The target is bacterial guanosine-3',5'-bis(diphosphate) 3'-pyrophosphohydrolase.

Target sequence: MSTLERAIVVAARAHEGQYDKGGSAYILHPLRVMMRVCTPEQRIVAVLHDVLEDTPLTVADLAREGFPLKILAALLSLSRRDGESYEAFVVRLGDDPLAREVKLADLADNSDLTRIPSPGPADLARLSRYQQASAYLQALA

Starting nanobody, numbered sequentially along the chain: EVQLVESGGGLVQTGDSLRLSCAASGSIPIAFSAAWFRQAPGKQRELVARVRANGAIYYADFAKVRFTISRDTAKQTVYLQMSSLRPEDTAVYYCAVYQPKEWYWGQGTQVTVSS

Predicted complex (target, then binder):
Amino acid sequence: MSTLERAIVVAARAHEGQYDKGGSAYILHPLRVMMRVCTPEQRIVAVLHDVLEDTPLTVADLAREGFPLKILAALLSLSRRDGESYEAFVVRLGDDPLAREVKLADLADNSDLTRIPSPGPADLARLSRYQQASAYLQALA
Amino acid sequence: EVQLVESGGGLVQTGDSLRLSCAASGSIPIAFSAAWFRQAPGKQRELVARVRANGAIYYADFAKVRFTISRDTAKQTVYLQMSSLRPEDTAVYYCAVYQPKEWYWGQGTQVTVSS
């Protein structure tokens, strides 16, 4: 069974060379999301939550690292499918309690305007969408 | 920062083929995720095809048979091969590269298919 430390190593390697809009190393986002959640399972899912969507790693790769089916299912739930609307994505992931908790933390990090130096209309529109998603997911708890 | 330059658009006739190219530059991972979108006049921008960082490929239903997306990671270039073009394929075609949580867009290249 893989540990939180192993999840951090996997995520850091997979995200190497990626940057956020502000120019910071992308791995900082999964790390901040990991720090917003409490349980070991939540932290493993949080630090890995963008690996399937944004990196060359596959679910088979993560299974080979020893992550259990519960973790892999949550990671798949947190990965938006091609052709899926954002709203449908949020509804679908909300059915997985582990994915839901991690997504709430993810939305909280993404809504932090202090890391967006000059937010424009597109940034504010994204914030509104994130606030709606958070409200929906919180209502399910 | 990511910069995208599309090329290969133009005016063609129904039934023709066209190959669109998109050269990406800037801070891009070796195995980048890229897509083609299109926007016809008066319509919303729609996904045509995507190649993910892990190599998985998605096509919209209208594109499945007639269009092929490919990627050359060494050249940081993504292609859209379009075959059996129809007037309804007339649109501005946009290359896009996915950097976590955001799509970065090119300026677009016009494809016009005449009867």
């Amino acid at each position: 069974m893989s540990t939180l430390e192993r999840a951090i190593v996997v995520a850091a390697r997979a995200h190497e060379g990626q940057y956020d809009k502000g120019g910071s190393a992308y791995i900082l986002h999964p790390l901040r999301v990991m720090m917003r959640v409490c349980t070991p399972e939540q932290r493993i899912v949080a630090v890995l939550h963008d690996v399937l969507e944004d990196t060359p790693l596959t679910v088979a790769d993560l299974a080979r690292e020893g992550f259990p089916l519960k973790i892999l299912a949550a990671l798949l739930s947190l990965s938006r499918r091609d052709g899926e609307s954002y709203e449908a994505f949020v509804v679908r992931l909300g059915d997985d309690p582990l994915a839901r908790e991690v997504k709430l933390a993810d939305l909280a990090d993404n809504s932090d305007l202090t890391r967006i130096p000059s937010p424009g209309p597109a940034d504010l529109a994204r914030l509104s969408r994130y606030q709606q998603a958070s409200a929906y997911l919180q209502a399910l708890a | 920062e990511v910069q995208l330059v599309e090329s290969g658009g133009g005016l063609v006739q129904t039934g023709d083929s066209l190959r669109l190219s998109c050269a990406a530059s800037g801070s891009i991972p070796i195995a980048f995720s890229a897509a083609w979108f299109r926007q016809a006049p008066g319509k919303q921008r729609e996904l045509v095809a995507r190649v993910r960082a892990n190599g998985a490929i998605y096509y919209a239903d209208f594109a499945k048979v007639r269009f092929t997306i490919s990627r050359d990671t060494a050249k940081q270039t993504v292609y859209l091969q379009m075959s059996s073009l129809r007037p309804e394929d007339t649109a501005v075609y946009y290359c896009a590269v996915y950097q976590p949580k955001e799509w970065y867009w090119g300026q677009g290249t016009q494809v016009t298919v005449s009867s």

The structures and binding effects described here may be believable, but all are computed rather than measured.

Round 1. The binder's Glu102, in CDR3, forms a salt bridge with target Arg126 but lies near the like-charged Asp123. What does E102D do?

Result: The score is essentially unchanged, and the starting design remains the running best. Aspartate keeps the charge on a shorter side chain, but the variant's placement is too uncertain to assign contacts.

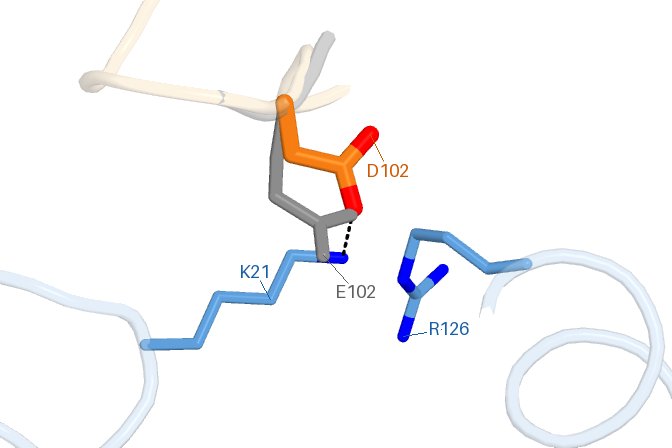
E102D, with the old side chain in gray, the new one in orange, and target Lys21 and Arg126 in blue. Dashes in these pictures mark polar contacts in a single prediction; the discussion ignores those that don't recur across predictions.

Round 2. Pro100, in the binder's CDR3, rests against target Gln18, Tyr26 and Asp54. How does P100F fare?

Result: It is predicted to improve binding and becomes the running best. Phe100 keeps those partners and adds target Tyr19, while binder Tyr98 now meets target Glu53. The broader packing probably helps.

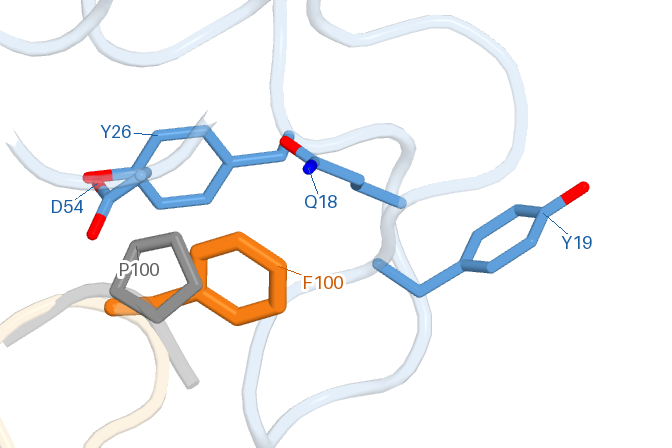
P100F among target Gln18, Tyr19, Tyr26 and Asp54.

Round 3. The binder's Lys101, in CDR3, forms salt bridges with target Asp50 and Asp106, hydrogen-bonds to His49, and touches His29 and Asn110. What follows from K101Y?

Result: The variant is far inferior by the score. No reliable pose emerges, plausibly because a neutral ring cannot replace a positive charge between two carboxylates.

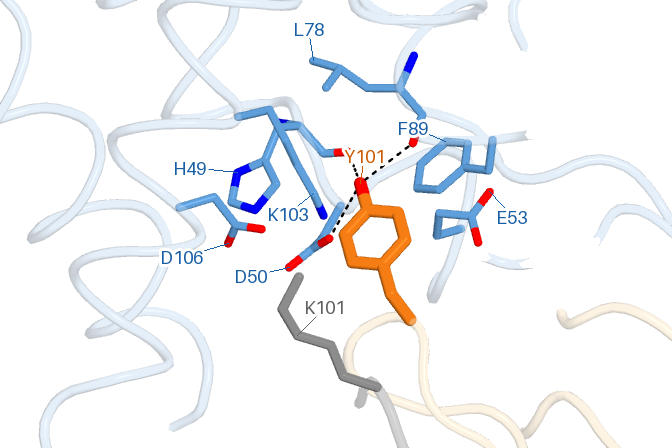
K101Y with nearby target residues, including His49, Asp50 and Asp106.

Round 4. Ala31, in the binder's CDR1, has no consistent target contact in the running best. What is the effect of A31P?

Result: Predicted binding stays about level, so the substitution is not kept. Pro31 reaches target Pro56, without evident benefit.

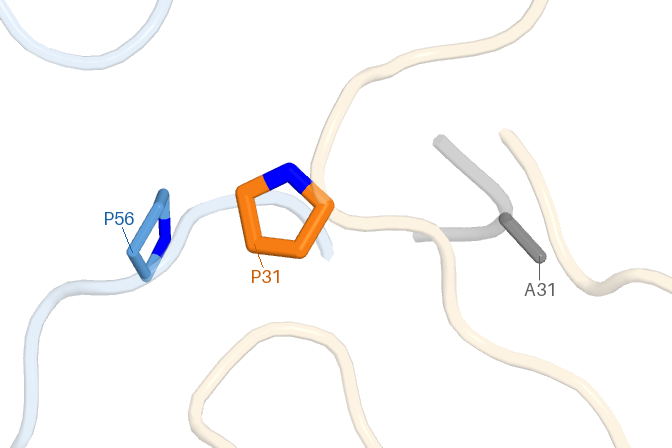
A31P beside target Pro56, with the old binder laid onto the new pose.

Round 5. The binder's Arg52, in CDR2, pairs with target Glu53 and Asp82 and hydrogen-bonds to the backbone of Arg80. What happens with R52E?

Result: This is predicted to impair binding severely. The variant cannot be placed with confidence, and the reversed charge probably repels both former acidic partners.

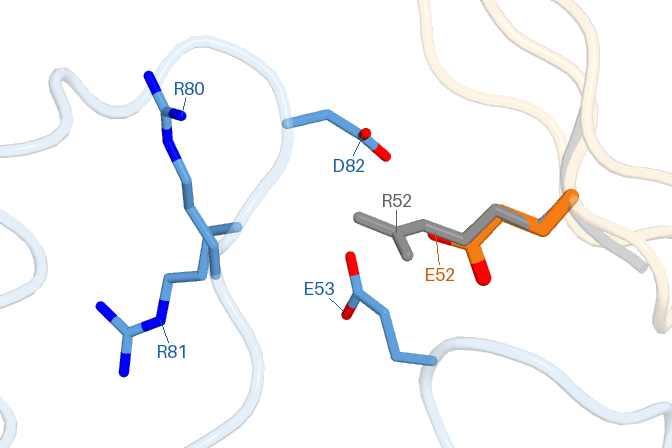
R52E laid onto the earlier pose, near target Glu53, Arg80 and Asp82.

Round 6. Asn54, in the binder's CDR2, lies against target Pro56 and Thr58. How does N54Y compare?

Result: By the score, it is far inferior. The pose is uncertain, so a poor fit for the larger ring is only a guess.

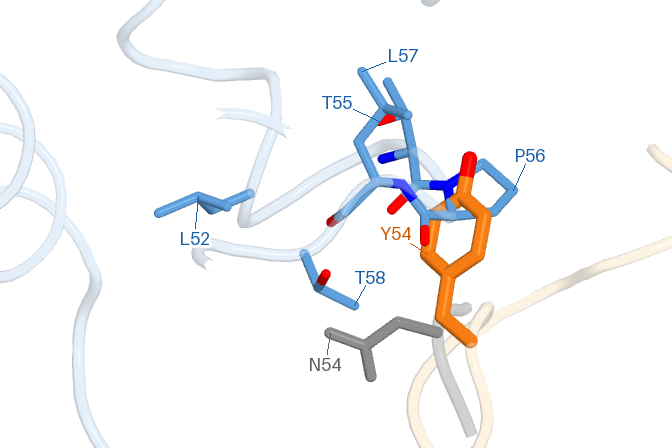
N54Y laid onto the earlier pose, near target Leu52, Pro56 and Thr58.

Round 7. Binder Arg52 engages target Glu53, Asp82 and the Arg80 backbone, while binder Glu102 now pairs with target Lys21. What do R52G and E102P do together?

Result: A large impairment of binding is predicted, and no dependable pose is found. Both substitutions remove charged partners for the target, so their shares cannot be separated.

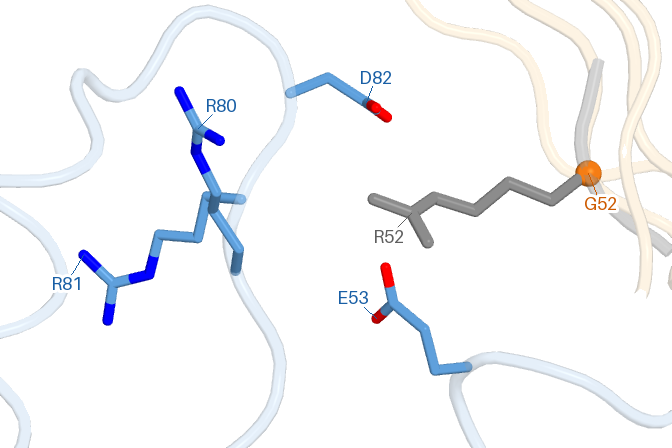
R52G laid onto the earlier pose, near target Glu53, Arg80 and Asp82.

Round 8. The binder's Tyr58, in CDR2, leans on target Asp82. What comes of Y58Q?

Result: The design is much inferior by the score. Its contacts are unresolved, but flexible glutamine may lack the broad packing surface that the ring supplies.

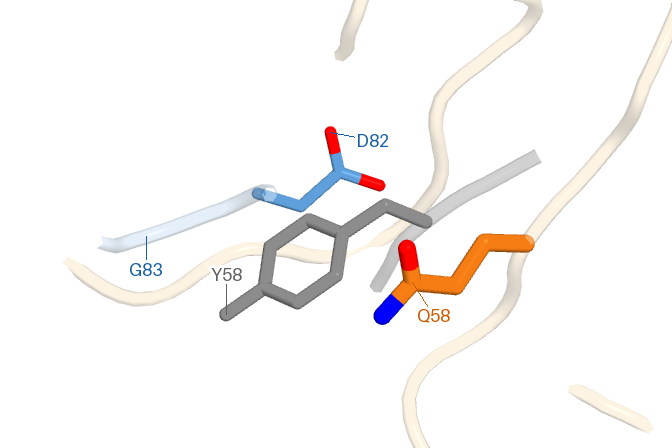
Y58Q beside target Asp82 and Gly83.

Round 9. Binder Pro29, in CDR1, makes no lasting target contact, while binder Phe100 touches target Gln18, Tyr19, Tyr26 and Asp54. How do P29F and F100A fare together?

Result: They are predicted to improve binding greatly, and both enter the running best. Phe29 packs against target Gln18 and Asp54. Ala100 keeps target Tyr26 and hydrogen-bonds through its backbone to Asp54. Binder Lys101 loses target Asn110, and binder Glu102 nears the like-charged target Asp123. This patch may accept a ring more readily from CDR1, though the round isolates neither substitution.

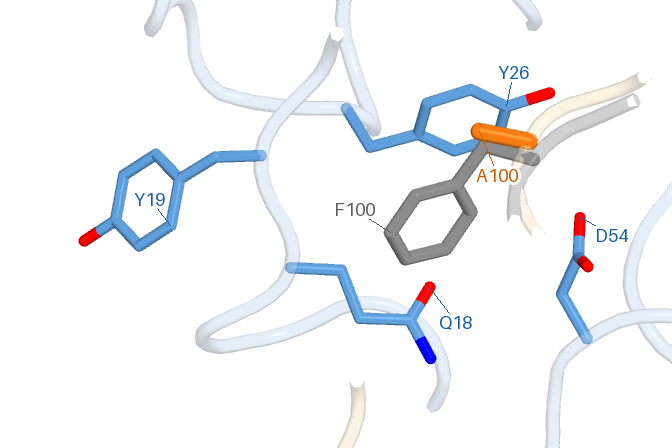
F100A among target Gln18, Tyr19, Tyr26 and Asp54.

Round 10. The binder's Arg50, in CDR2, forms salt bridges with target Glu53 and Asp82. What does R50D bring?

Result: It is far inferior by the score and yields no trustworthy pose. As at binder position 52, an acid facing acids probably turns attraction into repulsion.

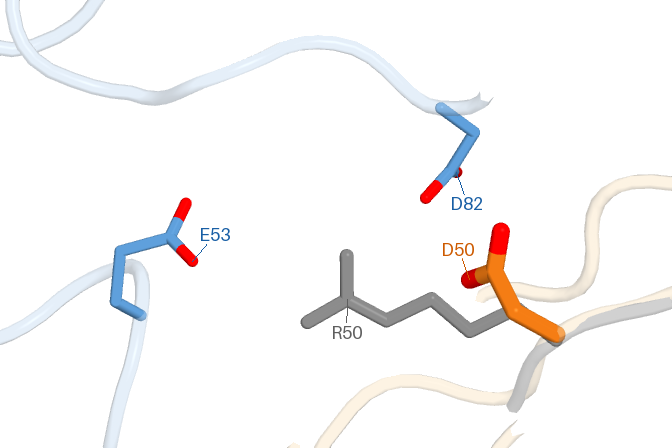
R50D laid onto the earlier pose, near target Glu53 and Asp82.

Round 11. Ala53, in the binder's CDR2, sits against target Asp54 and Thr55. What happens with A53P?

Result: The substitution is predicted to impair binding sharply. Pro53 adds target Pro56, but binder Phe29, Ala31 and Asn54 lose target Asp54, Pro56 and Thr58, respectively. In this design, the rigid ring may shift its neighbours.

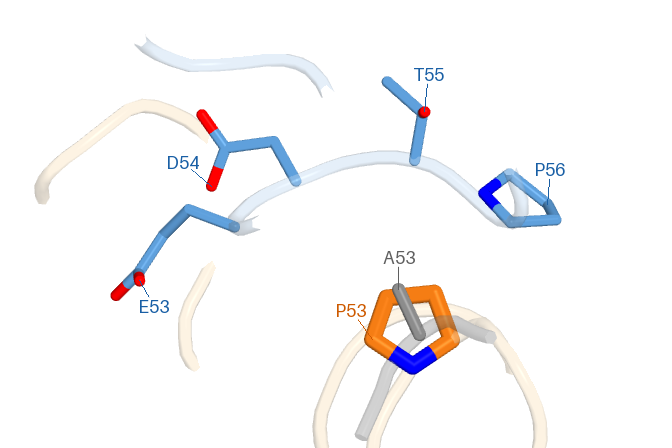
A53P beside target Glu53, Asp54, Thr55 and Pro56.

Round 12. Binder Ala31 now touches target Pro56. What does A31P do alongside binder Phe29 and Ala100?

Result: Superior by the score, this design becomes the running best. Pro31 keeps target Pro56, binder Phe29 gains target Tyr26, binder Lys101 regains target Asn110, and binder Glu102 is no longer close to target Asp123. Proline may steady the loop that now carries Phe29, which could explain why it made little difference earlier.

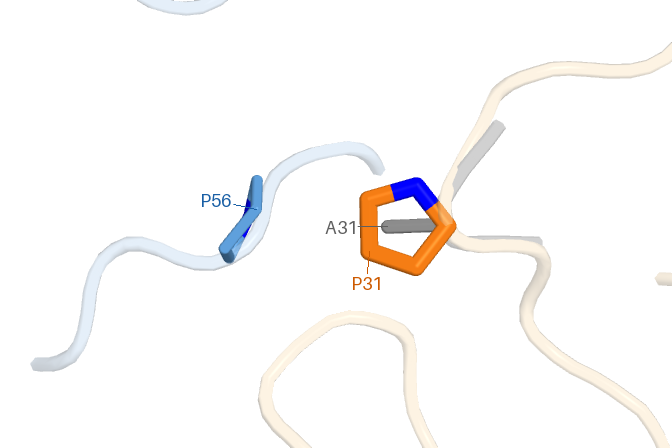
A31P beside target Pro56.

Round 13. Binder Phe29 contacts target Gln18, Tyr26 and Asp54, and binder Glu102 pairs with target Lys21 and Arg126. What follows from F29S with E102D?

Result: The pair is predicted to impair binding greatly. Ser29 only grazes target Gln18, Asp102 holds target Lys21 but not Arg126, and binder Ala100 loses its hydrogen bond to target Asp54. Either shortened side chain could be responsible.

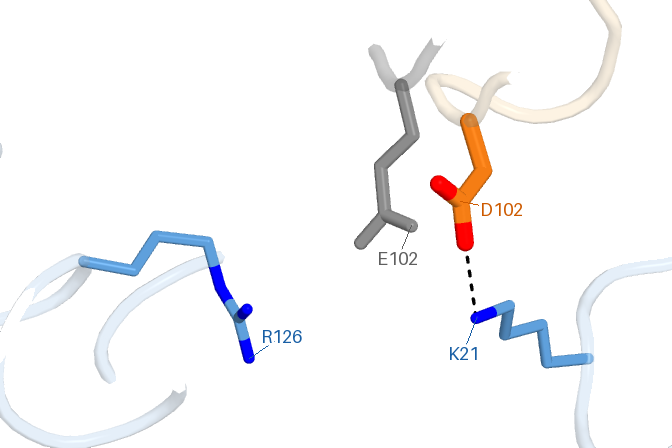
E102D with target Lys21 and Arg126.

Round 14. Binder Ala53 now contacts only target Thr55. How does A53P fare with binder Pro31 present?

Result: The score is about the same, and the running best keeps Ala53. Pro53 touches target Asp54 and Thr55 with no losses elsewhere, perhaps because a stiffer CDR1 resists displacement.

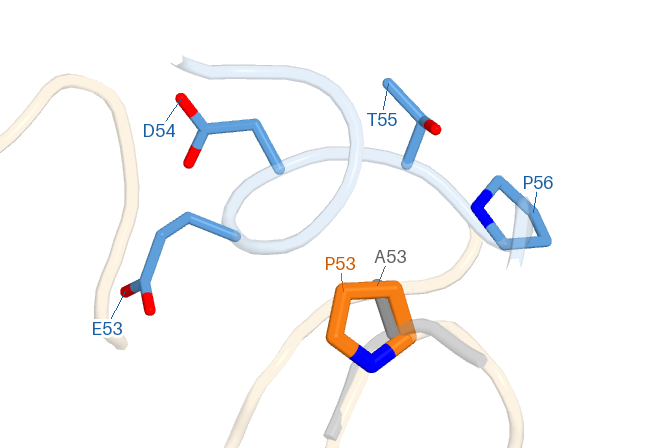
A53P with target Glu53, Asp54, Thr55 and Pro56.

Round 15. Binder Phe29 still lies against target Gln18, Tyr26 and Asp54. What does F29S do alone?

Result: By the score, the variant is far inferior. Ser29 merely brushes target Gln18, binder Ala100 loses its hydrogen bond to target Asp54, and the binder's framework Leu47 leaves target Asp82. This substitution suffices for a large loss, suggesting that the ring helps seat the surrounding interface.

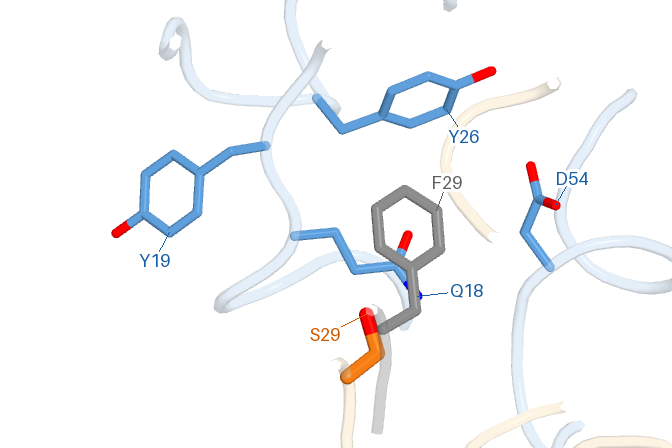
F29S among target Gln18, Tyr19, Tyr26 and Asp54.

Round 16. Binder Asn54 rests on target Pro56 and Thr58. What is the effect of N54L?

Result: Leucine is predicted to impair binding heavily, and the pose is left in doubt. Since it is close to asparagine in size, the polar amide or asparagine's ease in tight turns may matter.

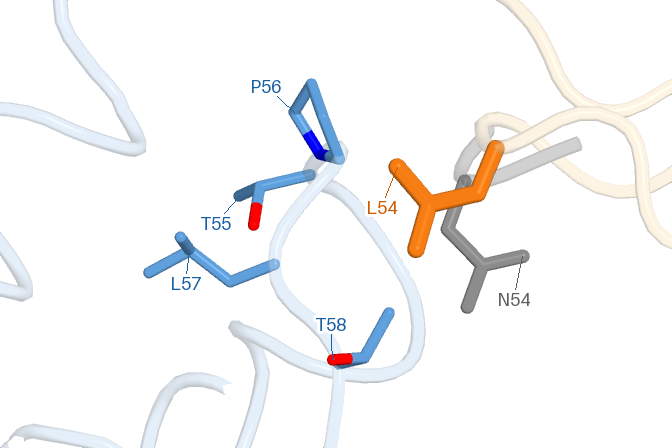
N54L beside target Thr55, Pro56, Leu57 and Thr58.

Round 17. With binder Asn54 still against target Pro56 and Thr58, how does N54W compare?

Result: It is far inferior by the score. Trp54 keeps both partners and adds target Leu52, so the contacts do not explain the loss. Like tyrosine and leucine, tryptophan may suit the loop less well than a small polar residue.

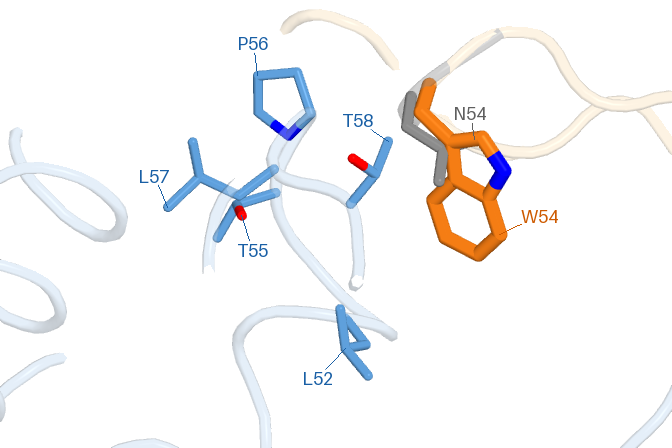
N54W with nearby target residues, including Leu52, Pro56 and Thr58.

Round 18. Binder Ala100 touches target Tyr26 and hydrogen-bonds to Asp54, while binder Lys101 engages target His29, His49, Asp50, Asp106 and Asn110. What do A100K and K101Y do together?

Result: They are predicted to impair binding severely. Lys100 only preserves alanine's contacts. Tyr101 makes hydrogen bonds involving backbone atoms with target His49, Leu78 and Arg80, and packs against Glu53 and Phe89. Binder Tyr98 gains contacts with target Glu53 and Arg80, binder Glu102 trades target Lys21 for Arg129, and binder Arg52 loses target Glu53. The gains probably cannot repay the lost salt bridges, including those to target Asp50 and Asp106.

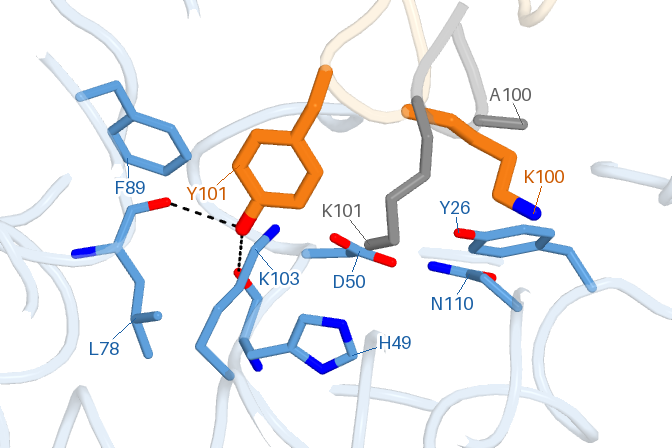
A100K and K101Y with nearby target residues, including Tyr26, His49, Asp50, Leu78 and Phe89.

The best design overall comes from round 12. It carries P29F, A31P and P100A relative to the start, to which it is far superior by the score, and its interface is predicted with confidence.

Final sequence: EVQLVESGGGLVQTGDSLRLSCAASGSIFIPFSAAWFRQAPGKQRELVARVRANGAIYYADFAKVRFTISRDTAKQTVYLQMSSLRPEDTAVYYCAVYQAKEWYWGQGTQVTVSS

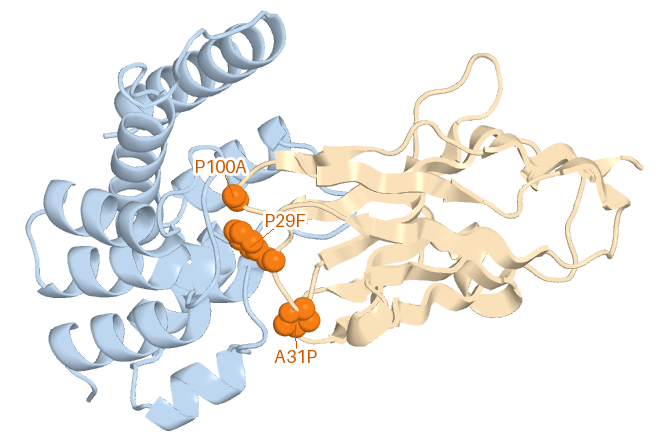
The final complex, with the target pale blue, the binder pale orange and the side chains that differ from the start as orange spheres.

The predictions favor a binder that meets this target's acids with positive charge: Lys101 at target Asp50 and Asp106, and Arg50 and Arg52 around target Glu53 and Asp82. They also favor an aromatic ring at binder position 29 against target Gln18, Tyr26 and Asp54, accompanied by a small residue at binder position 100 and proline at 31. Binder Tyr58 supplies a ring against target Asp82, binder Asn54 a compact polar side chain beside target Pro56 and Thr58, and binder Glu102 an acid for target Lys21 and Arg126.

They disfavor acids at binder positions 50 and 52, tyrosine at 101, serine at 29, glutamine at 58, and hydrophobic or aromatic replacements at 54. Proline depends on its surroundings: it is neutral or helpful at 31 and neutral or harmful at 53, so a substitution can merit another try after its neighbours change.